User: A phenylalanine sits on a loop of this target, a TfoX-like protein from Pseudonocardia. How does a 69-residue helical minibinder meet it?

Target: MRVTTAREVFEDLAAEHLERPGAGRRMMFGRDCLTVGGRNVAFFHDDRLALQLPPETADALLTAGDADVPYMGKKPMRSWVAVGLPDGPAGVERWRALVAEAVGAAEKP

Starting binder: SRPLSKAEIKEALQQLFQPPPETLDELMKAVRKGDKERVIKILEKNYGDVLKKASPEERRLIQQIIDSI

Structure prediction before any mutation:
């Protein structure tokens, strides 16, 4: 039985993301970013998935202790949260749902 | 490539660094004054460790930002 890594889960989610119109992927300061219309909406770094989420979702994750605020250099990335991969298949589905939410928020005018 | 407008500089800084509002405000005040040296100082102070590891592409974008001020 092979253990699926956080990187491998991210690669699958990135491949799914790139099937959407306007979707992109780029490296930015060692962060493997997913983009919508040229804007970063999520990235993988240090085995965590970081996302720009609607405030209510981000606040809920932070309040529950399920996320932390990621940093760029010495400064926090405001409006972003970073989450580890929860154990098991539910964790993969959780990350998929978060990516979809970040993408959906970015696609709204 | 052509010089970036102030709006384009702001967007590029946001996409590169996702700075908190006060840091972005500090950067943009310096940008509006044309103060390249101040912008470099703010970036070095807050993002120096990240900048040391920047790819050639990232360095070119940062240089384009600076050259547009």
């Amino acid at each position: 039985m092979r253990v699926t890594t956080a990187r491998e889960v991210f690669e699958d989610l990135a491949a799914e993301h790139l099937e959407r119109p306007g979707a992109g992927r780029r490296m930015m300061f060692g962060r493997d970013c997913l983009t919508v219309g040229g804007r970063n909406v999520a990235f993988f770094h240090d085995d965590r998935l970081a996302l720009q989420l609607p405030p209510e979702t981000a606040d809920a994750l932070l309040t529950a202790g399920d996320a932390d605020v990621p940093y760029m250099g010495k400064k926090p990335m405001r409006s972003w949260v970073a989450v580890g991969l929860p154990d098991g298949p539910a964790g993969v589905e959780r990350w998929r749902a978060l990516v979809a939410e970040a993408v959906g928020a970015a696609e709204k005018p | 490539s052509r010089p970036l407008s102030k709006a384009e500089i702001k967007e590029a800084l946001q996409q590169l660094f996702q700075p908190p509002p006060e840091t972005l405000d500090e950067l943009m005040k310096a940008v509006r004054k044309g103060d390249k040296e101040r912008v470099i100082k703010i970036l070095e102070k807050n993002y120096g460790d990240v900048l040391k590891k920047a790819s050639p592409e990232e360095r070119r974008l940062i240089q384009q930002i600076i050259d547009s001020i």

Model: The binder surrounds that residue, Phe29, with Leu16, Phe17, Val50, Ala54, Glu58 and Ile62. It also touches a second target loop, Met72 to Arg78, and the strand residues Asn40 and Trp80. All structures and binding changes here are computed by a model, not measured. Each mutant is built on, and compared with, the best design so far: the incumbent.

User: If the binder carries F17W and V50T, is binding predicted to get stronger?

Model: No, it is predicted to weaken. Trp17 in helix 1 keeps the target's Phe29 and adds Met72, while Thr50 in helix 3 touches both, as valine does. The contacts don't explain the loss, though threonine's hydroxyl may suit this greasy patch poorly.

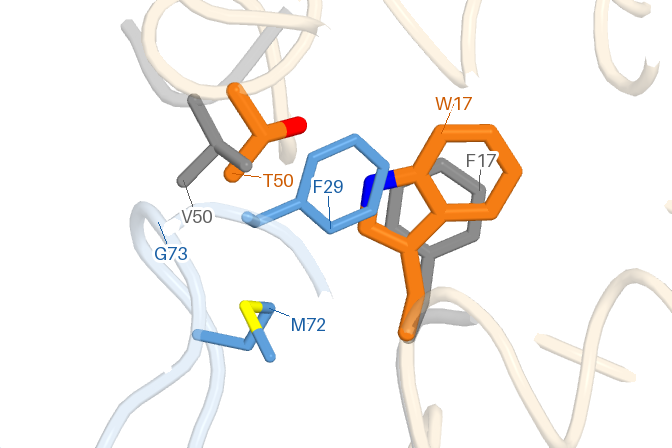
F17W and V50T by the target's Phe29 and Met72, with old side chains gray, new ones orange and target residues blue. The close-ups each come from a single predicted structure, whose polar contacts are dashed; the description keeps to bonds found in a majority of the models.

User: What's the verdict on L16Y with P20E?

Model: Unfavorable: weaker predicted binding. Leu16 rests against the target's Met28 and Phe29, which the larger tyrosine only grazes. Glu20, in the binder's first loop, hydrogen-bonds to the target's Arg78 backbone but gives up proline's contact with Lys75. The binder's Gln15 also loses a hydrogen bond to Asn40.

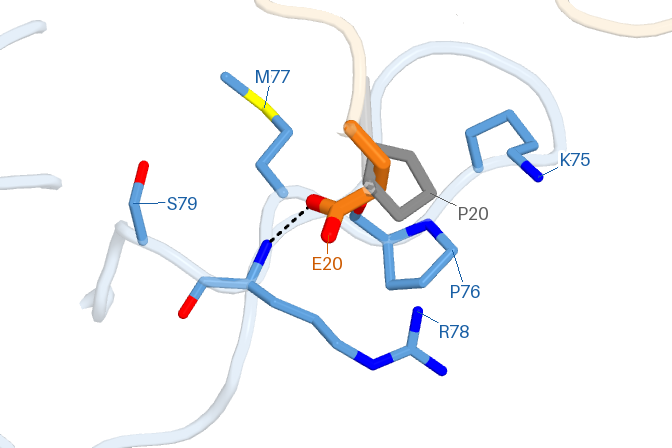
P20E beside the target's Lys75 and Arg78.

User: Are Q18E and P20Y bad news?

Model: Yes, predicted binding suffers badly, and the model cannot place the binder reliably. The incumbent's Gln18 touches the target's Met77 and hydrogen-bonds to Trp80. A charge there, or a bulky ring replacing rigid Pro20, may unsettle the binder's loop.

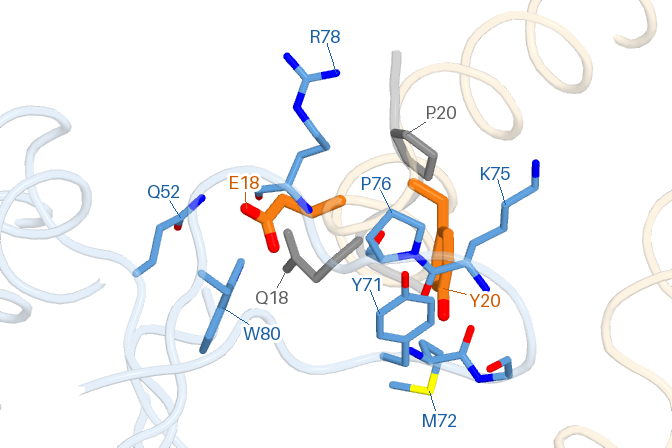
Q18E and P20Y, overlaid on the incumbent's pose, near the target's Lys75, Arg78 and Trp80.

User: Does the mutant with Q15W and N46D hold on more tightly?

Model: Seemingly yes, by prediction, and it becomes the incumbent. In helix 1, Trp15 trades glutamine's contacts with the target's Arg39 and Asn40 for a place against Arg26, hydrogen-bonding to that residue and to Gly38's backbone. Asp46 keeps asparagine's backbone bond to the target's Lys74 and its contact with Lys75. Aromatic rings suit arginine and acids suit lysine, so either substitution could help.

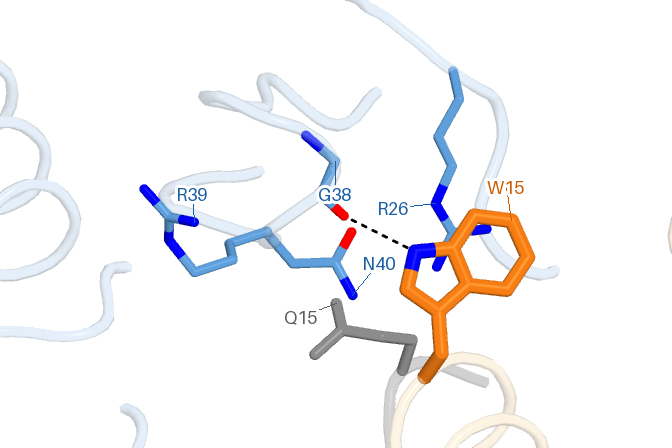
Q15W among the target's Arg26, Gly38, Arg39 and Asn40.

User: With D49L and V50R, would binding suffer?

Model: Yes, severely in the prediction, which finds no dependable arrangement. Asp49 only brushes the target's Lys74, but Val50 nestles against Phe29 and Met72. Arginine plausibly puts a charge where the target offers nonpolar surface.

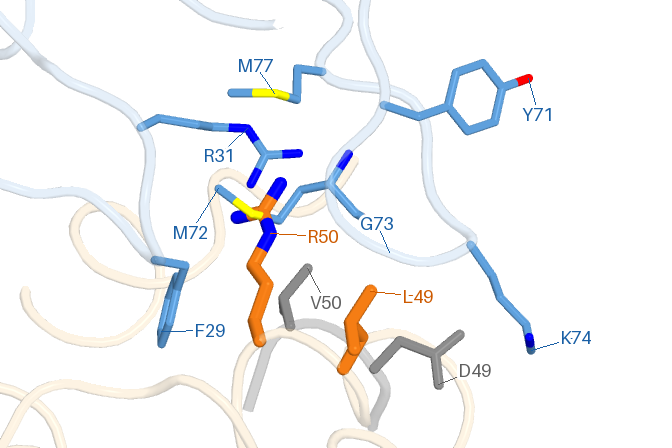
D49L and V50R, overlaid on the incumbent's pose, near the target's Phe29, Met72 and Lys74.

User: Would E22G and D46Q strengthen binding?

Model: No, it is predicted to weaken sharply. Glu22 in helix 2 forms a salt bridge with the target's Arg78, which glycine cannot, and glycine may also loosen the helix. Gln46 keeps aspartate's contacts with the target's Lys74 and Lys75, though without the charge.

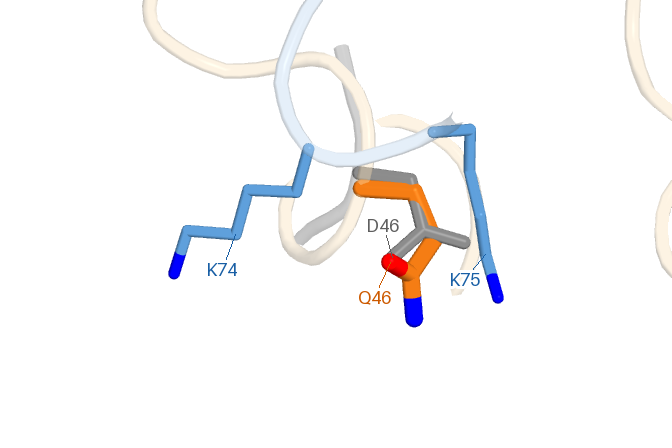
D46Q beside the target's Lys74 and Lys75.

User: What's the verdict on F17Y with P20Q?

Model: Very unfavorable: far weaker predicted binding, with the binder's placement uncertain. In the incumbent, Phe17 meets the target's Phe29, and Pro20 lies against Lys75 and Pro76. Burying a hydroxyl or making the loop more flexible could each be costly.

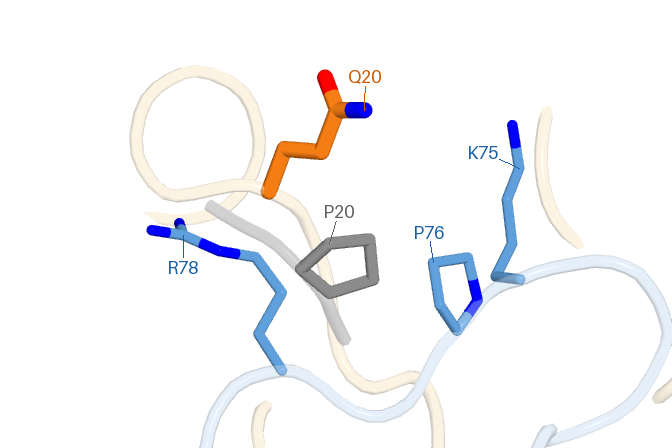
P20Q near the target's Lys75, Pro76 and Arg78.

User: Are P20E and I62A bad news?

Model: No, the predicted effect is neutral, so the incumbent stays. Glu20 gains a salt bridge and a hydrogen bond with the target's Arg78. However, Ala62 in helix 4 loses isoleucine's contact with Phe29, and the binder's Gln18 lets go of Trp80. Gains and losses may cancel.

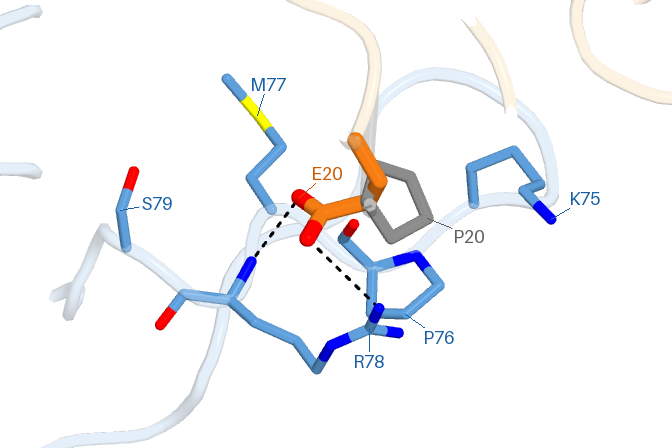
P20E along the target's Pro76, Met77 and Arg78.

User: Does the mutant with E22Y and T23I grip more tightly?

Model: Seemingly not; its modelled grip loosens drastically, leaving no trustworthy complex. Thr23 hardly reaches the target's Lys75, so losing Glu22's charge pairing with Arg78 seems the likelier cause, though the two substitutions can't be separated.

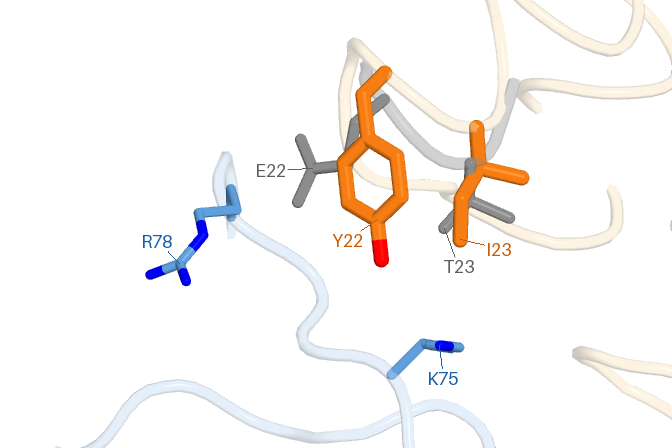
E22Y and T23I near the target's Lys75 and Arg78.

User: With E22M and E58R, would binding suffer?

Model: Yes, heavily, according to the model, which settles on no clear binding position. Methionine cannot form Glu22's salt bridge. In helix 4, Glu58 accepts a hydrogen bond from the backbone of the target's Phe29, a role arginine's side chain cannot fill.

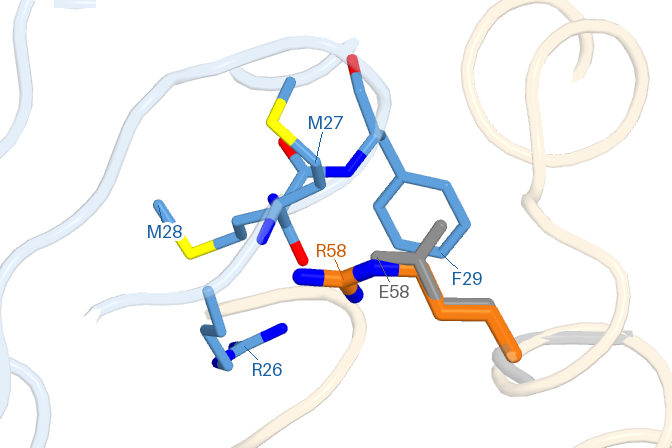
E58R, overlaid on the incumbent's pose, near the target's Met28 and Phe29.

User: Would L16M and E58L strengthen binding?

Model: No, predicted binding stays about the same, and neither is kept. Met16 only skims the target's Phe29, where leucine sits snugly. Leu58 loses the backbone hydrogen bond but lies against the target's Met28 and Phe29, so nonpolar contact may compensate.

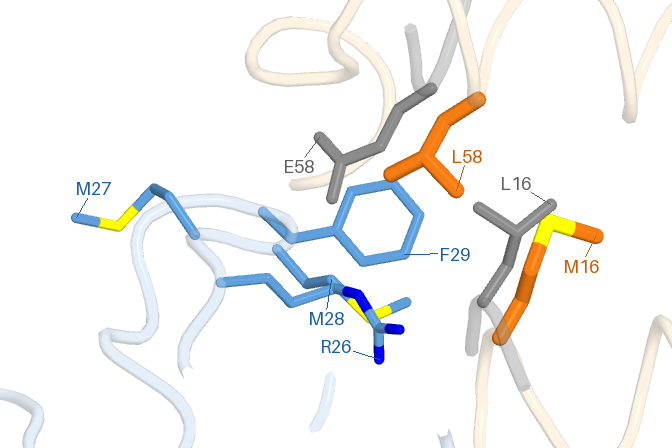
L16M and E58L by the target's Met28 and Phe29.

User: What's the verdict on P20W with L51V?

Model: Strongly unfavorable: predicted binding plunges, and the docking is unreliable. Leu51 is only marginally in touch with the target's Phe29, though it may support the binder's core. Tryptophan may be too bulky for proline's spot against the target's Lys75 and Pro76.

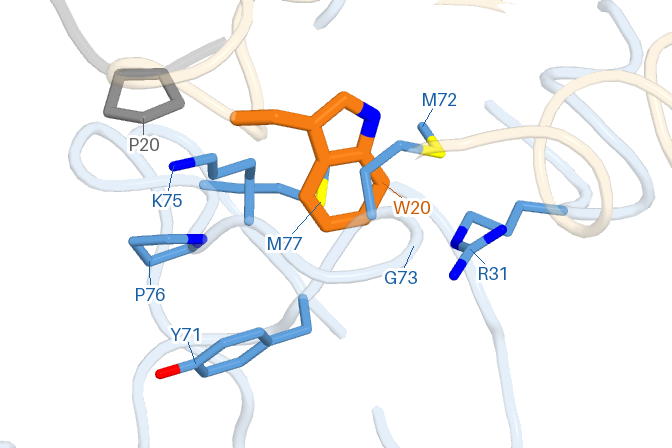
P20W, overlaid on the incumbent's pose, near the target's Lys75 and Pro76.

User: Are L16Y and E22W bad news?

Model: Yes, predicted binding falls steeply, without a credible complex to inspect. The mutant replaces both the leucine against the target's Phe29 and the acid paired with Arg78. Each position has already featured in a loss, and either could be responsible.

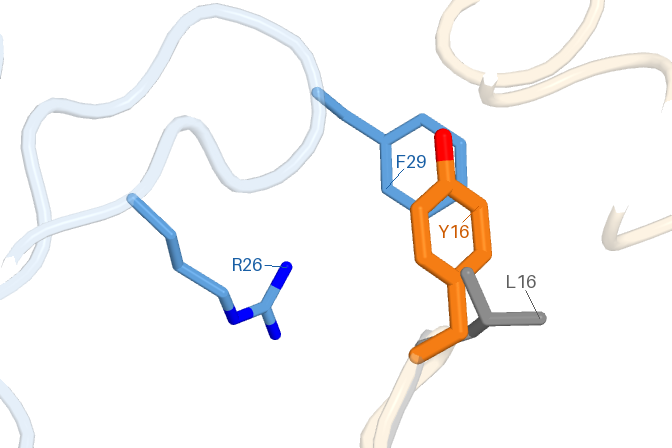
L16Y, overlaid on the incumbent's pose, near the target's Arg26 and Phe29.

User: Does the mutant with Q18Y and V50M hold on more tightly?

Model: Seemingly yes: predicted binding improves, making this the incumbent, with Trp15 and Asp46 retained. Tyr18 still touches the target's Met77 and Trp80, but exchanges glutamine's hydrogen bond to Trp80 for bonds to Asn40 and the Arg78 backbone. Met50 keeps valine's contacts with the target's Phe29 and Met72 and reaches Gly73. The binder's Phe17 also gains Met72, and its Lys53 gains Phe29. Both larger side chains plausibly fill the interface better, so the credit stays with the pair.

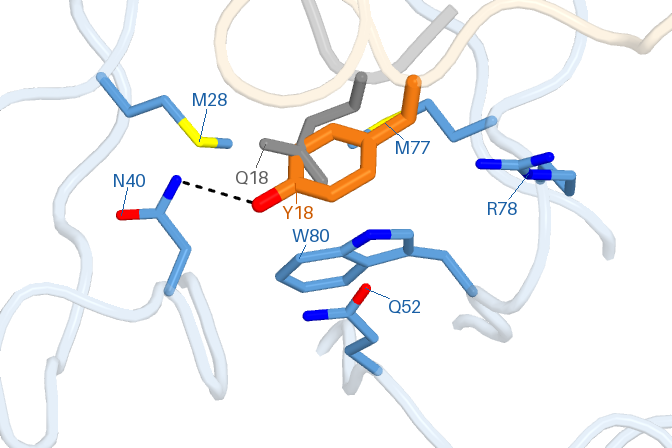
Q18Y among the target's Asn40, Met77, Arg78 and Trp80.

User: With Y47R and M50N, would binding suffer?

Model: Yes, the predicted loss is large, and the binder's position becomes doubtful. Tyr47 in helix 3 covers the target's Met72 and Lys75, where arginine could be repelled by the lysine. Asparagine would offer Phe29 a short polar group instead of methionine's greasy chain.

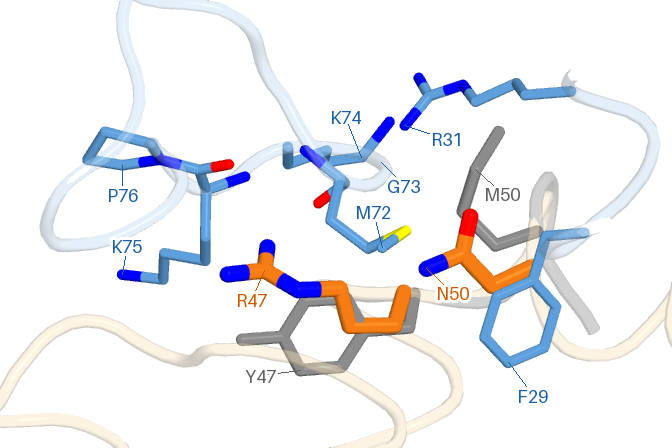
Y47R and M50N, overlaid on the incumbent's pose, near the target's Phe29, Met72 and Lys75.

User: Would W15V and L16F strengthen binding?

Model: No, it is predicted to be much weaker. Val15 loses tryptophan's hold on the target's Arg26 and Gly38. Phe16 keeps Phe29 and adds Met28, but the binder's Phe17 loses both Phe29 and Met72, perhaps displaced by its larger neighbor.

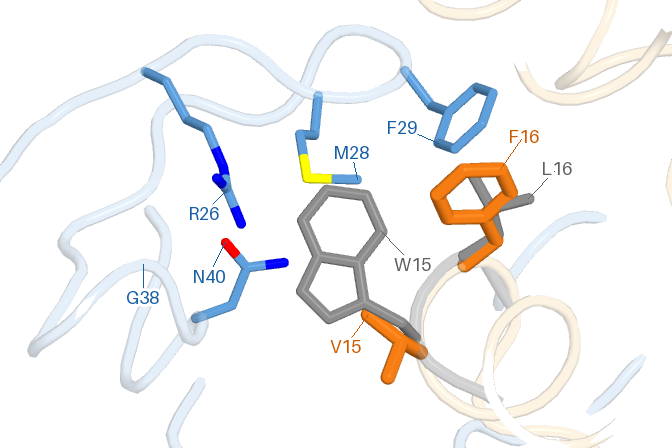
W15V and L16F by the target's Arg26, Met28, Phe29 and Gly38.

User: What's the verdict on L16H with Y47M?

Model: Very unfavorable: far weaker predicted binding, and no convincing placement. Histidine brings polarity to leucine's spot beside the target's Phe29, while methionine removes the broad ring against Met72 and Lys75. Either might undermine the fit.

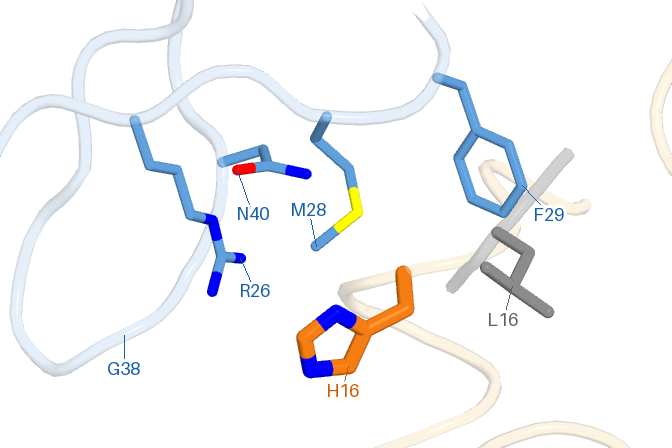
L16H, overlaid on the incumbent's pose, near the target's Met28 and Phe29.

User: Are D46Q and K53V bad news?

Model: No, predicted binding holds steady, and the incumbent remains. Gln46 preserves the backbone bond to the target's Lys74 and the contact with Lys75, and Val53 touches Phe29 as lysine does. This hints that E22G drove the earlier loss alongside D46Q, although the surrounding design differs.

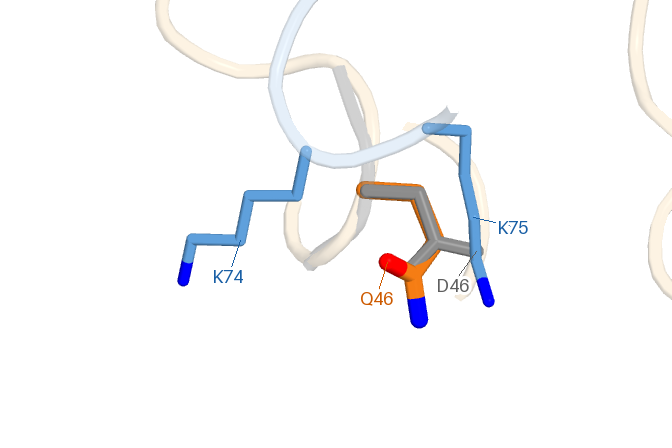
D46Q next to the target's Lys74 and Lys75.

User: Which design comes out best?

Model: The one carrying Q15W, Q18Y, N46D and V50M. It is predicted to bind better than the start, with a confidently modelled interface.

Final binder: SRPLSKAEIKEALQWLFYPPPETLDELMKAVRKGDKERVIKILEKDYGDMLKKASPEERRLIQQIIDSI

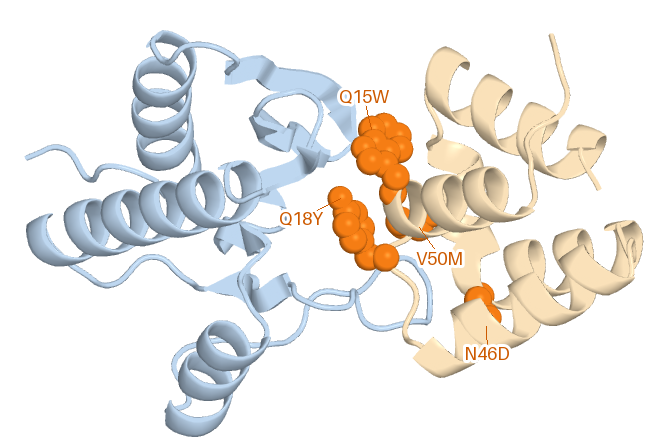
The final complex, with the target pale blue, the binder pale orange and the substituted side chains as orange spheres.

User: So what does this target want from a binder?

Model: The predictions favor a nonpolar collar around the target's Phe29 and Met72, built from the binder's Leu16, Phe17, Tyr47 and Met50, with Ala54 and Ile62 alongside. At the edges they favor aromatics that also hydrogen-bond: Trp15 by the target's Arg26 and Gly38, and Tyr18 by Asn40, Met77 and Trp80.

Binder position 46 bonds to the target's Lys74 through its backbone and seems tolerant of different polar side chains. Position 58 appears to accept glutamate or leucine, and position 20 proline or possibly glutamate. Glu22 looks worth keeping: its salt bridge to Arg78 is not among the final design's contacts, but every mutant replacing it fares far worse.

The predictions disfavor polar side chains at 50, rings at 16 and 20, and added arginines facing this already basic site. Since substitutions come in pairs, each single-position preference remains an inference.